Designing a nanobody against an HTH hxlR-type domain-containing protein

An arginine on a strand of the target, an HTH hxlR-type domain-containing protein, meets the starting nanobody in several ways at once: through packing, hydrogen bonds and a salt bridge. The site around it includes a nonpolar strand-and-loop surface and a helical face rich in charged residues.

Target sequence: MRKENSTNTINKKIINNICSTAHTLSVIGGRWKPSILWLLLDNKLRYNELRKAIPGISERVLVLQLRELENDQLVKRVIFPEVPPRVEYELTPLGRSMEVMLQHMTDWGAMHRKHSSKQVKELVTEDKA

Starting nanobody: QVQLQESGGGLVQAGGSLRLSCAASGSTSSIIFTGWYRQAPGKEREFVAGIVSDGGTAYADSVKGRFTISRDNAKNTVYLQMNSLKPEDTAVYYCAVAAKGSTSGNVDPNGVADYWGQGTQVTVSS

Predicted starting complex, target first:
Amino acid sequence: MRKENSTNTINKKIINNICSTAHTLSVIGGRWKPSILWLLLDNKLRYNELRKAIPGISERVLVLQLRELENDQLVKRVIFPEVPPRVEYELTPLGRSMEVMLQHMTDWGAMHRKHSSKQVKELVTEDKA
Amino acid sequence: QVQLQESGGGLVQAGGSLRLSCAASGSTSSIIFTGWYRQAPGKEREFVAGIVSDGGTAYADSVKGRFTISRDNAKNTVYLQMNSLKPEDTAVYYCAVAAKGSTSGNVDPNGVADYWGQGTQVTVSS
């Protein structure tokens, strides 16, 4: 009983120490942020270029995602004094440091997609045999 | 967060001058762009002039040569000097800023402005 509060405190410290992966997901997780970061790896992009490159994202959602990435210091907004003003987005050095991780995520995703397609194809072939 | 207060509007005769002020408060060091926009009754809001944090400026063709945007960093204020005013310049003028770390829920389709002022009326009589 008295050690129950102490045990809960120790468990929270262990979770926080182990949770670096969870922290990463809290920063870049979700439907849109990894795709935005991936698109910006080698290109500065305008708002409309990003929107067109991510099917299904709404204007409101894209703006909010970009602001969150900016707040987390992964994306930088650059404004050019044109008529009308032109906005480009690019990765910061911190954002660019995620390149290897994003590449590994992409590679694993492609491998898993191929694995899933192979299982469906094998089931269809067995039925015809 | 950034708050904006416009001032300096009013009634002026054609050919006259006005200076609009956009005073910023709050997290002003985060501002990367300040722009002036205007909206006449029944018309879409349009860009008038803007200044980026490094000093670069842009002007709509309709005001080029007549309007000058400038910034006073000590006062966190951006000015729009409007000379040779015409009746077609009559509109509500809005100040808008882009700021790093914005949490604004306002949506700008091109992603430029995060915060807007309340607007100041400019009326140019013939």
């Amino acid at each position: 009983m008295r050690k129950e509060n102490s045990t809960n405190t120790i468990n929270k410290k262990i979770i926080n120490n182990i949770c670096s992966t969870a922290h990463t997901l809290s920063v870049i997780g979700g439907r849109w942020k990894p795709s935005i970061l991936w698109l910006l790896l080698d290109n500065k992009l305008r708002y409309n270029e990003l929107r067109k490159a991510i099917p299904g994202i709404s204007e409101r959602v894209l703006v909010l995602q970009l602001r969150e990435l900016e707040n987390d210091q992964l994306v930088k907004r650059v404004i050019f004094p044109e008529v009308p003003p032109r906005v480009e987005y690019e990765l910061t050095p911190l954002g660019r440091s995620m390149e290897v991780m994003l590449q590994h995520m992409t590679d694993w995703g492609a491998m898993h997609r191929k694995h899933s397609s192979k299982q469906v194809k094998e089931l269809v072939t067995e039925d015809k045999a | 967060q950034v708050q904006l207060q416009e001032s300096g509007g009013g009634l002026v005769q054609a050919g006259g001058s006005l200076r609009l002020s956009c005073a910023a408060s709050g997290s002003t060091s985060s501002i990367i762009f300040t722009g002036w926009y205007r909206q006449a009754p029944g018309k879409e809001r349009e860009f008038v002039a803007g200044i980026v944090s490094d000093g670069g400026t842009a002007y709509a063709d309709s005001v080029k040569g007549r309007f000058t945007i400038s910034r006073d960093n000590a006062k966190n204020t951006v000015y729009l000097q409007m000379n040779s005013l015409k009746p077609e310049d009559t509109a509500v003028y809005y100040c808008a800023v882009a700021a790093k770390g914005s949490t604004s829920g306002n949506v700008d389709p091109n992603g430029v402005a995060d915060y807007w002022g309340q607007g100041t009326q400019v009326t140019v009589s013939s």

All structures here are computed, and the effect of each substitution is inferred from those predictions rather than measured. Residues are numbered sequentially along each chain, without an antibody numbering scheme, and all substitutions are in the binder.

At the start, binder Ile32 and Phe33 in CDR1, Phe47 in the framework, and Val52 and Ala58 in CDR2 cover the target's stretch from Arg77 to Pro85. In CDR3, Asp114 forms salt bridges with target Arg67 and with Arg77, the strand arginine.

The predicted effect of Val52Trp with Gly105Tyr on binding is strongly detrimental. Val52 rests against target Ile79 and Pro81, while Gly105 in CDR3 has no stable partner. The variant cannot be placed reliably on the target. Tryptophan may be too bulky here, though neither substitution is tested alone.

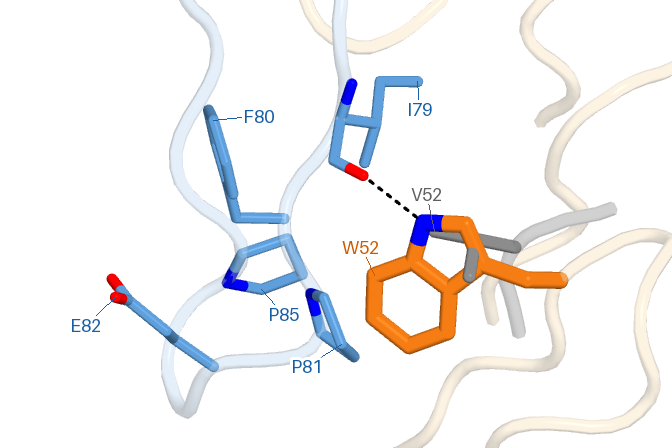
Val52Trp near target Ile79, Pro81 and Pro85, with the old side chain in gray, the new one in orange and target residues in blue. Here and below, any dashes link polar atoms that lie close in one sampled model; some don't hold up in repeat predictions, and the text doesn't count them.

The Phe33Ile and Asp114Tyr variant is predicted to engage the target far less strongly than the best design so far, still the starting sequence. No dependable complex emerges. The pair removes both the aromatic ring lying against target Ile79 and Pro85 and the charge that pairs with the arginines, and either loss could be responsible.

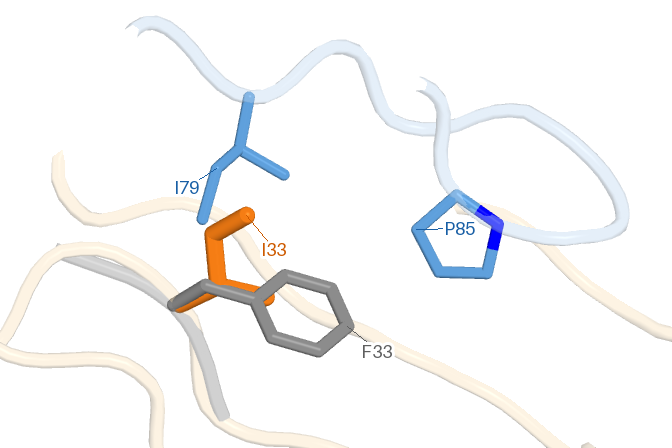
Phe33Ile, overlaid on the earlier design's pose, with target Ile79 and Pro85.

Consider Ile32Met with Gly111Lys. Predicted affinity is about unchanged, so neither is kept. Methionine retains the contact with target Arg77 but loses Ile79, which binder Val112 picks up. In CDR3, lysine trades glycine's backbone hydrogen bond to target Arg67 for packing against Tyr47, Glu59 and Val63 and a salt bridge to Glu59. New contacts need not add up to a net gain.

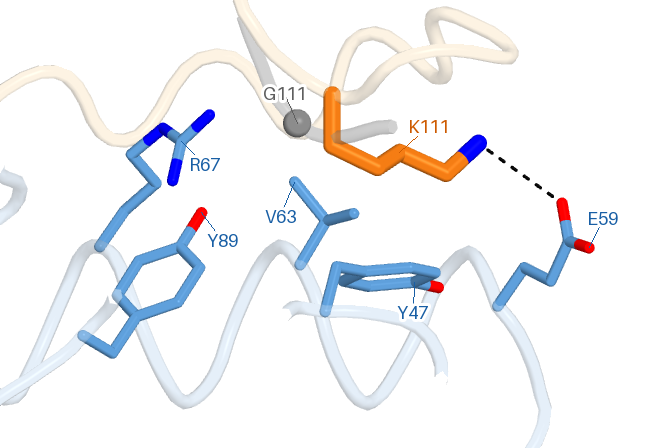
Gly111Lys with target Tyr47, Glu59, Val63 and Arg67.

The modelled effect of Ser104Asn is neutral, and serine stays. This CDR3 residue only grazes target Leu64, and asparagine finds no lasting contact, so little seems to be at stake.

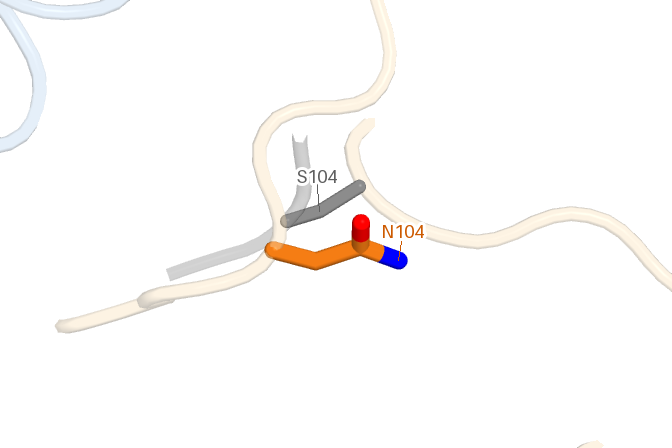
Ser104Asn, with no target residue close enough to draw.

The Phe33Leu and Gly111Ala variant is expected to bind much more weakly than the best design so far. Its placement is uncertain. Leucine is nonpolar but lacks the flat ring that meets target Ile79 and Pro85, while alanine adds a methyl where the backbone bonds to target Arg67. Their contributions cannot be separated.

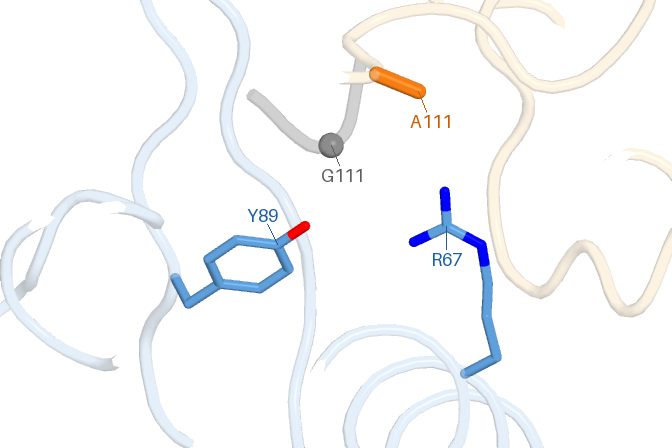
Gly111Ala with target Arg67 and Tyr89.

Consider Gly101Arg. Predicted affinity is lowered. This CDR3 glycine lightly brushes target Glu70 and Asn71. An arginine might seem a natural partner for the glutamate, yet no clear binding arrangement results, and the contacts do not explain why.

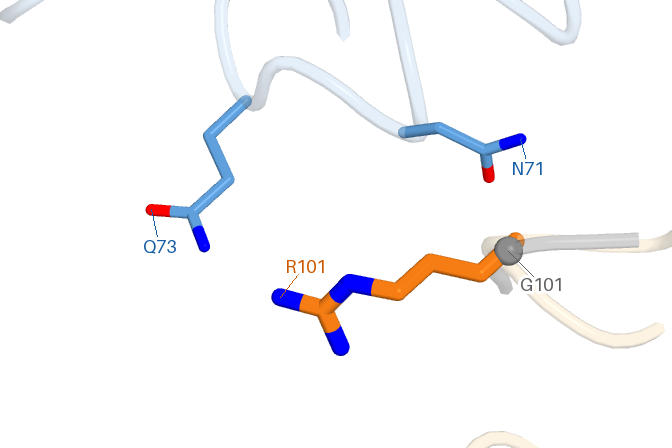
Gly101Arg with target Asn71 and Gln73.

The computed effect of Ala98Gly with Gly101Ser is detrimental. Both original residues make only marginal contact, Ala98 with target Arg77 and Ile79, and the variant has no trustworthy placement. Moving a glycine within CDR3 may change the shapes the loop prefers.

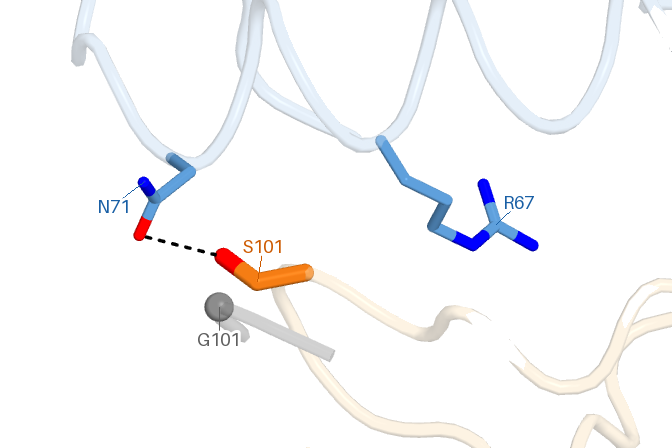
Gly101Ser with target Arg67 and Asn71.

The Asn110Ala and Asp114Asn variant engages the target far less strongly in the prediction, without settling into a definite position. Asn110 only skims target Tyr47 and Val87, whereas Asp114 pairs with Arg67 and Arg77. Asparagine keeps roughly the shape of aspartate without its charge, making the lost salt bridges the likelier, though unproven, cause.

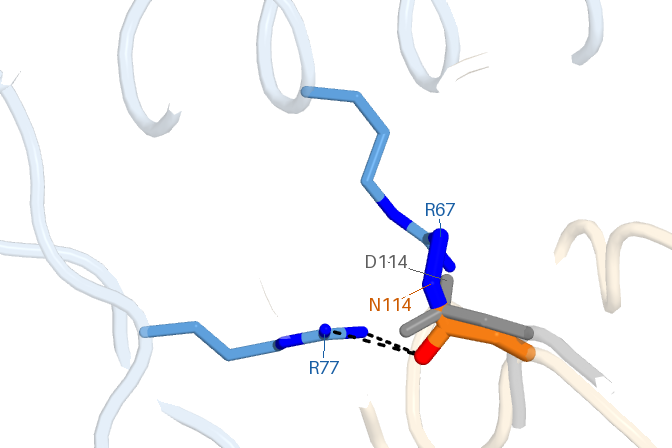
Asp114Asn with target Arg67 and Arg77.

Consider Phe33Tyr with Val52Ile. Modelled affinity falls, and the geometry of the complex becomes uncertain. Both original side chains lie against target Ile79. The pair adds just a hydroxyl and a methyl group, which suggests that this patch has little tolerance for extra bulk or polarity.

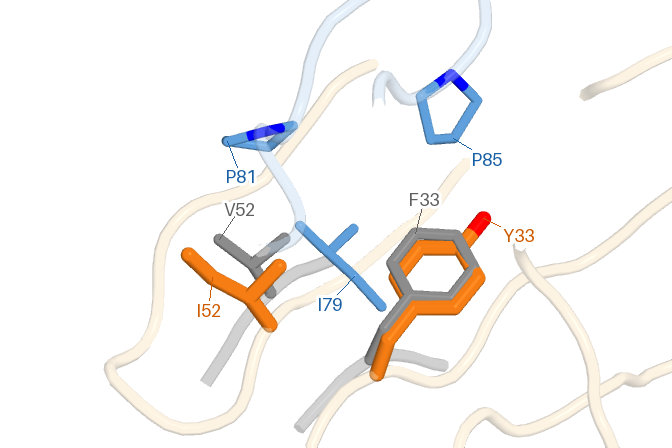
Phe33Tyr and Val52Ile with target Ile79, Pro81 and Pro85.

The predicted effect of Lys100Asn with Asp114Tyr is severely detrimental, leaving no reliable complex to inspect. Lys100 in CDR3 has only glancing contact with target Glu70 and Arg77. Removing Asp114 has now accompanied a large loss alongside three different substitutions, strengthening the inference that its charge matters.

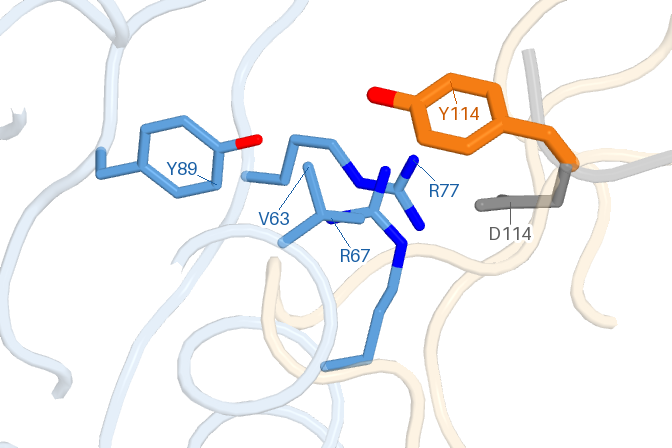
Asp114Tyr, overlaid on the earlier design's pose, with target Val63, Arg67, Arg77 and Tyr89.

The Ala58Ile and Gly111Tyr variant is computed to bind far less strongly than the best design so far. Ala58 sits against target Pro81 and Glu82, and Gly111 bonds to target Arg67. The new contacts cannot be read with confidence. Crowding is plausible, perhaps more so at position 58, since position 111 has already accommodated lysine.

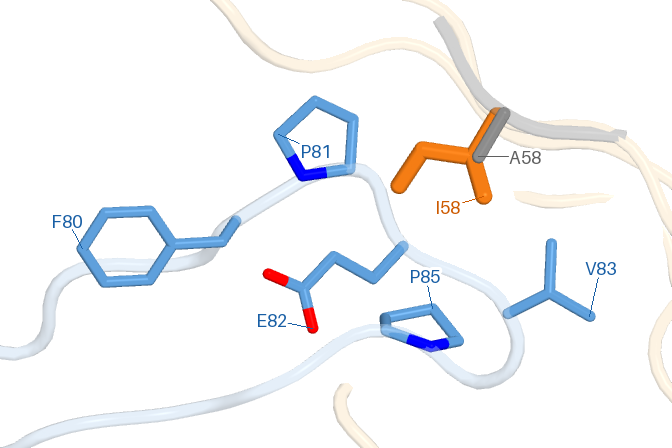
Ala58Ile, overlaid on the earlier design's pose, with target Pro81, Glu82 and Val83.

Consider Tyr59Trp with Gly111Ala. Expected affinity is lowered, with no well-defined placement. Binder Tyr59 in CDR2 only just reaches target Val83. Alanine at 111 again appears in a losing pair, but the larger tryptophan could also be responsible.

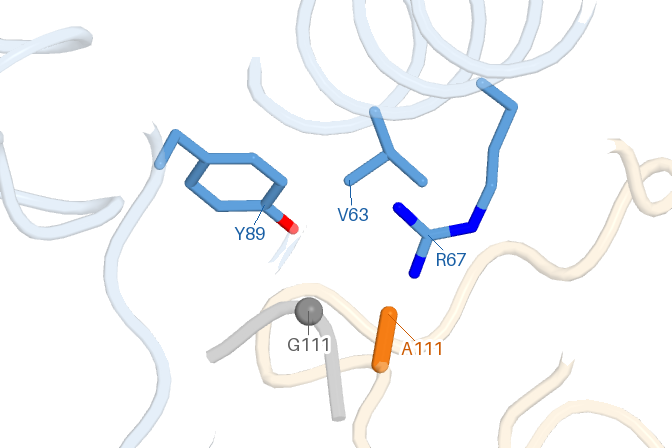
Gly111Ala with target Val63, Arg67 and Tyr89.

The predicted effect of Gly111Pro is favorable, and this variant becomes the best design so far. Proline keeps the backbone hydrogen bond to target Arg67, adds one to Arg77 and rests its ring against Tyr47. Nearby, binder Pro109 now meets target Arg60, and the backbone of binder Asn110 bonds to target Arg67. Proline restricts the backbone, so it may hold CDR3 in a suitable shape while supplying nonpolar surface.

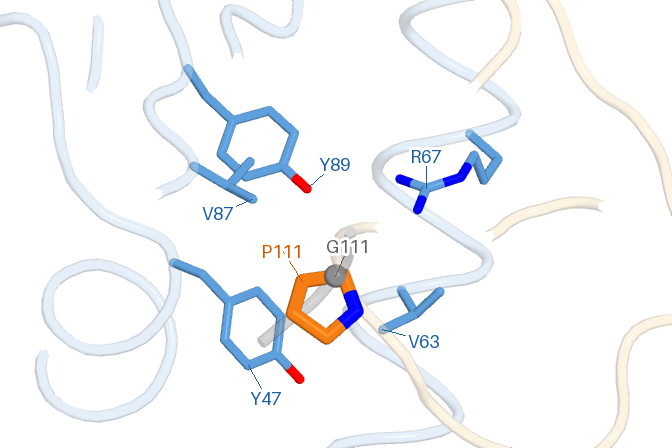
Gly111Pro with target Tyr47, Arg67 and Val87.

The Gly56Asp and Gly101Ala variant is predicted to engage the target less strongly than this new best design, and is dropped. Asp56 in CDR2 turns a faint contact with target Pro81 into packing, and Ala101 gains a backbone hydrogen bond to target Asn71. Binder Pro111 and Val112 gain packing too, although Pro111 loses its bond to target Arg67. Placing a charge against a nonpolar ring may cost more than the new contacts return.

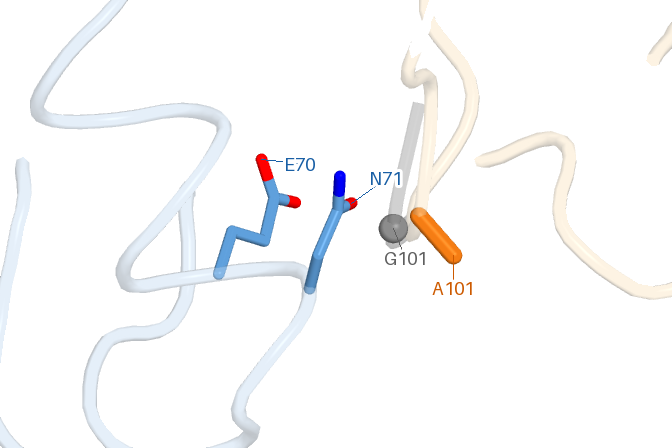
Gly101Ala with target Glu70 and Asn71.

Consider Val52Thr with Tyr59Val. Predicted affinity is raised, and both are carried forward. Threonine, similar to valine in size but more polar, keeps target Pro81 and gives up Ile79. Val59, like the tyrosine, scarcely reaches target Val83. Binder Pro111 gains packing against target Val87, while it and Asn110 lose their backbone bonds to target Arg67. These contacts offer no clear explanation for the gain.

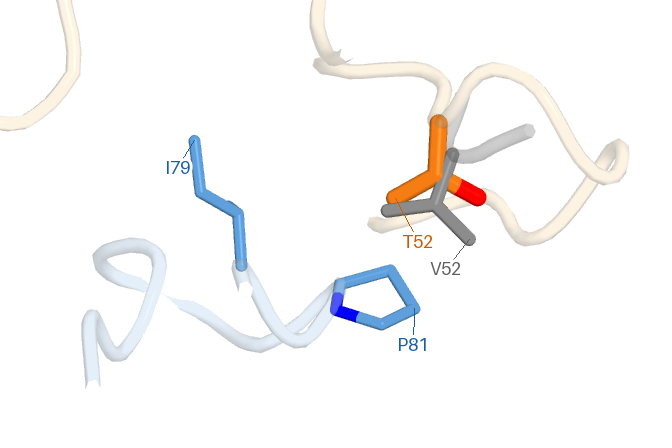
Val52Thr with target Ile79 and Pro81.

The modelled effect of Asn106Tyr with Val112Phe is detrimental, and neither CDR3 substitution is kept. Position 106 remains peripheral. Val112, by now lying against target Ile79 and Val87, gives way to a ring against Pro85 and Val87. Binder Val107 loses a backbone hydrogen bond to target Arg60 as Asn110 regains its bond to Arg67, suggesting that the added bulk shifts the loop.

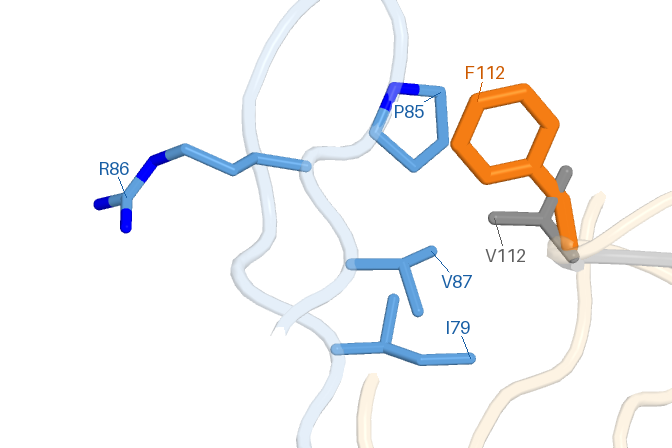
Val112Phe with target Ile79, Pro85 and Val87.

The Ala58Tyr variant is expected to bind far less strongly than the best design so far, and has no convincing placement. Here the loss belongs to a single substitution. Alanine's methyl fits against target Pro81 and Glu82, where there is probably no room for a ring, in keeping with the earlier isoleucine variant.

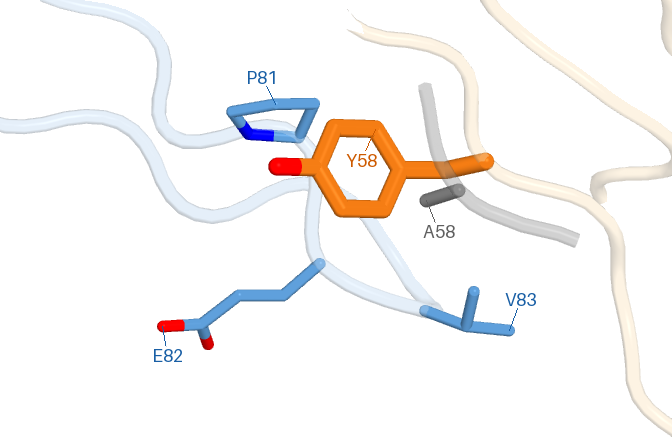
Ala58Tyr with target Pro81, Glu82 and Val83.

Consider Gly101Gln with Val112Ala. Computed affinity is raised, and both are kept. Glutamine gives up the backbone bond to target Asn71 that glycine has by this stage, and only brushes Glu70, Asn71 and Gln73. Ala112 meets target Pro85 instead of Ile79 and Val87. Binder Val107 gains target Leu64, while binder Pro109 leaves target Val63. A smaller residue at 112 may let the loop settle differently, but neither substitution can take sole credit.

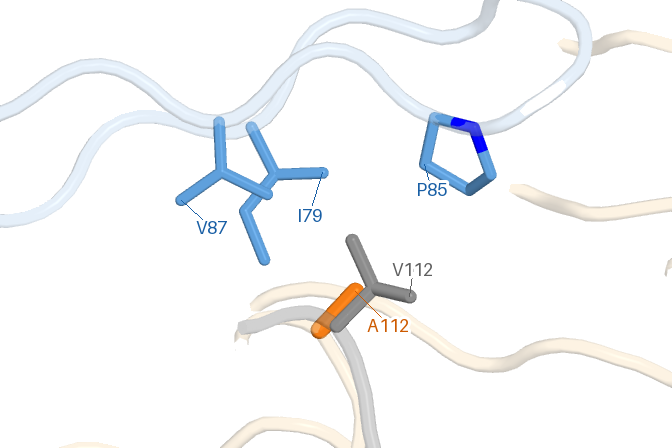
Val112Ala with target Ile79, Pro85 and Val87.

This variant is the best overall, carrying Val52Thr, Tyr59Val, Gly101Gln, Gly111Pro and Val112Ala. It is predicted to bind far better than the start, with a confidently modelled interface.

Final nanobody: QVQLQESGGGLVQAGGSLRLSCAASGSTSSIIFTGWYRQAPGKEREFVAGITSDGGTAVADSVKGRFTISRDNAKNTVYLQMNSLKPEDTAVYYCAVAAKQSTSGNVDPNPAADYWGQGTQVTVSS

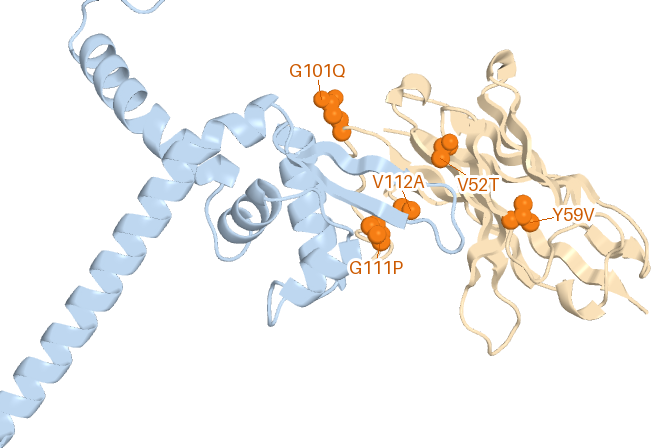
The final complex, with the target in pale blue, the binder in pale orange and the side chains that differ from the start as orange spheres.

Against the target's strand and loop, the predictions favor nonpolar packing from binder Ile32, Phe33 and Phe47, a compact residue such as threonine at 52, and alanine at 58. In CDR3 they favor a negative charge at 114 for target Arg67 and Arg77, and proline at 111 against target Tyr47 and Val87. A small side chain at 112 meets target Pro85, Val107 and Pro109 cover the helical face, and the backbone hydrogen bonds of Ala99, Ser102 and Ser104 reach target Arg77, Asn71 and Arg67, respectively. The predictions argue directly against tyrosine at binder position 58 and arginine at 101. On the evidence of paired substitutions, they also discourage removing the charge at 114, replacing Phe33, or putting large aromatic side chains at 52 or 112.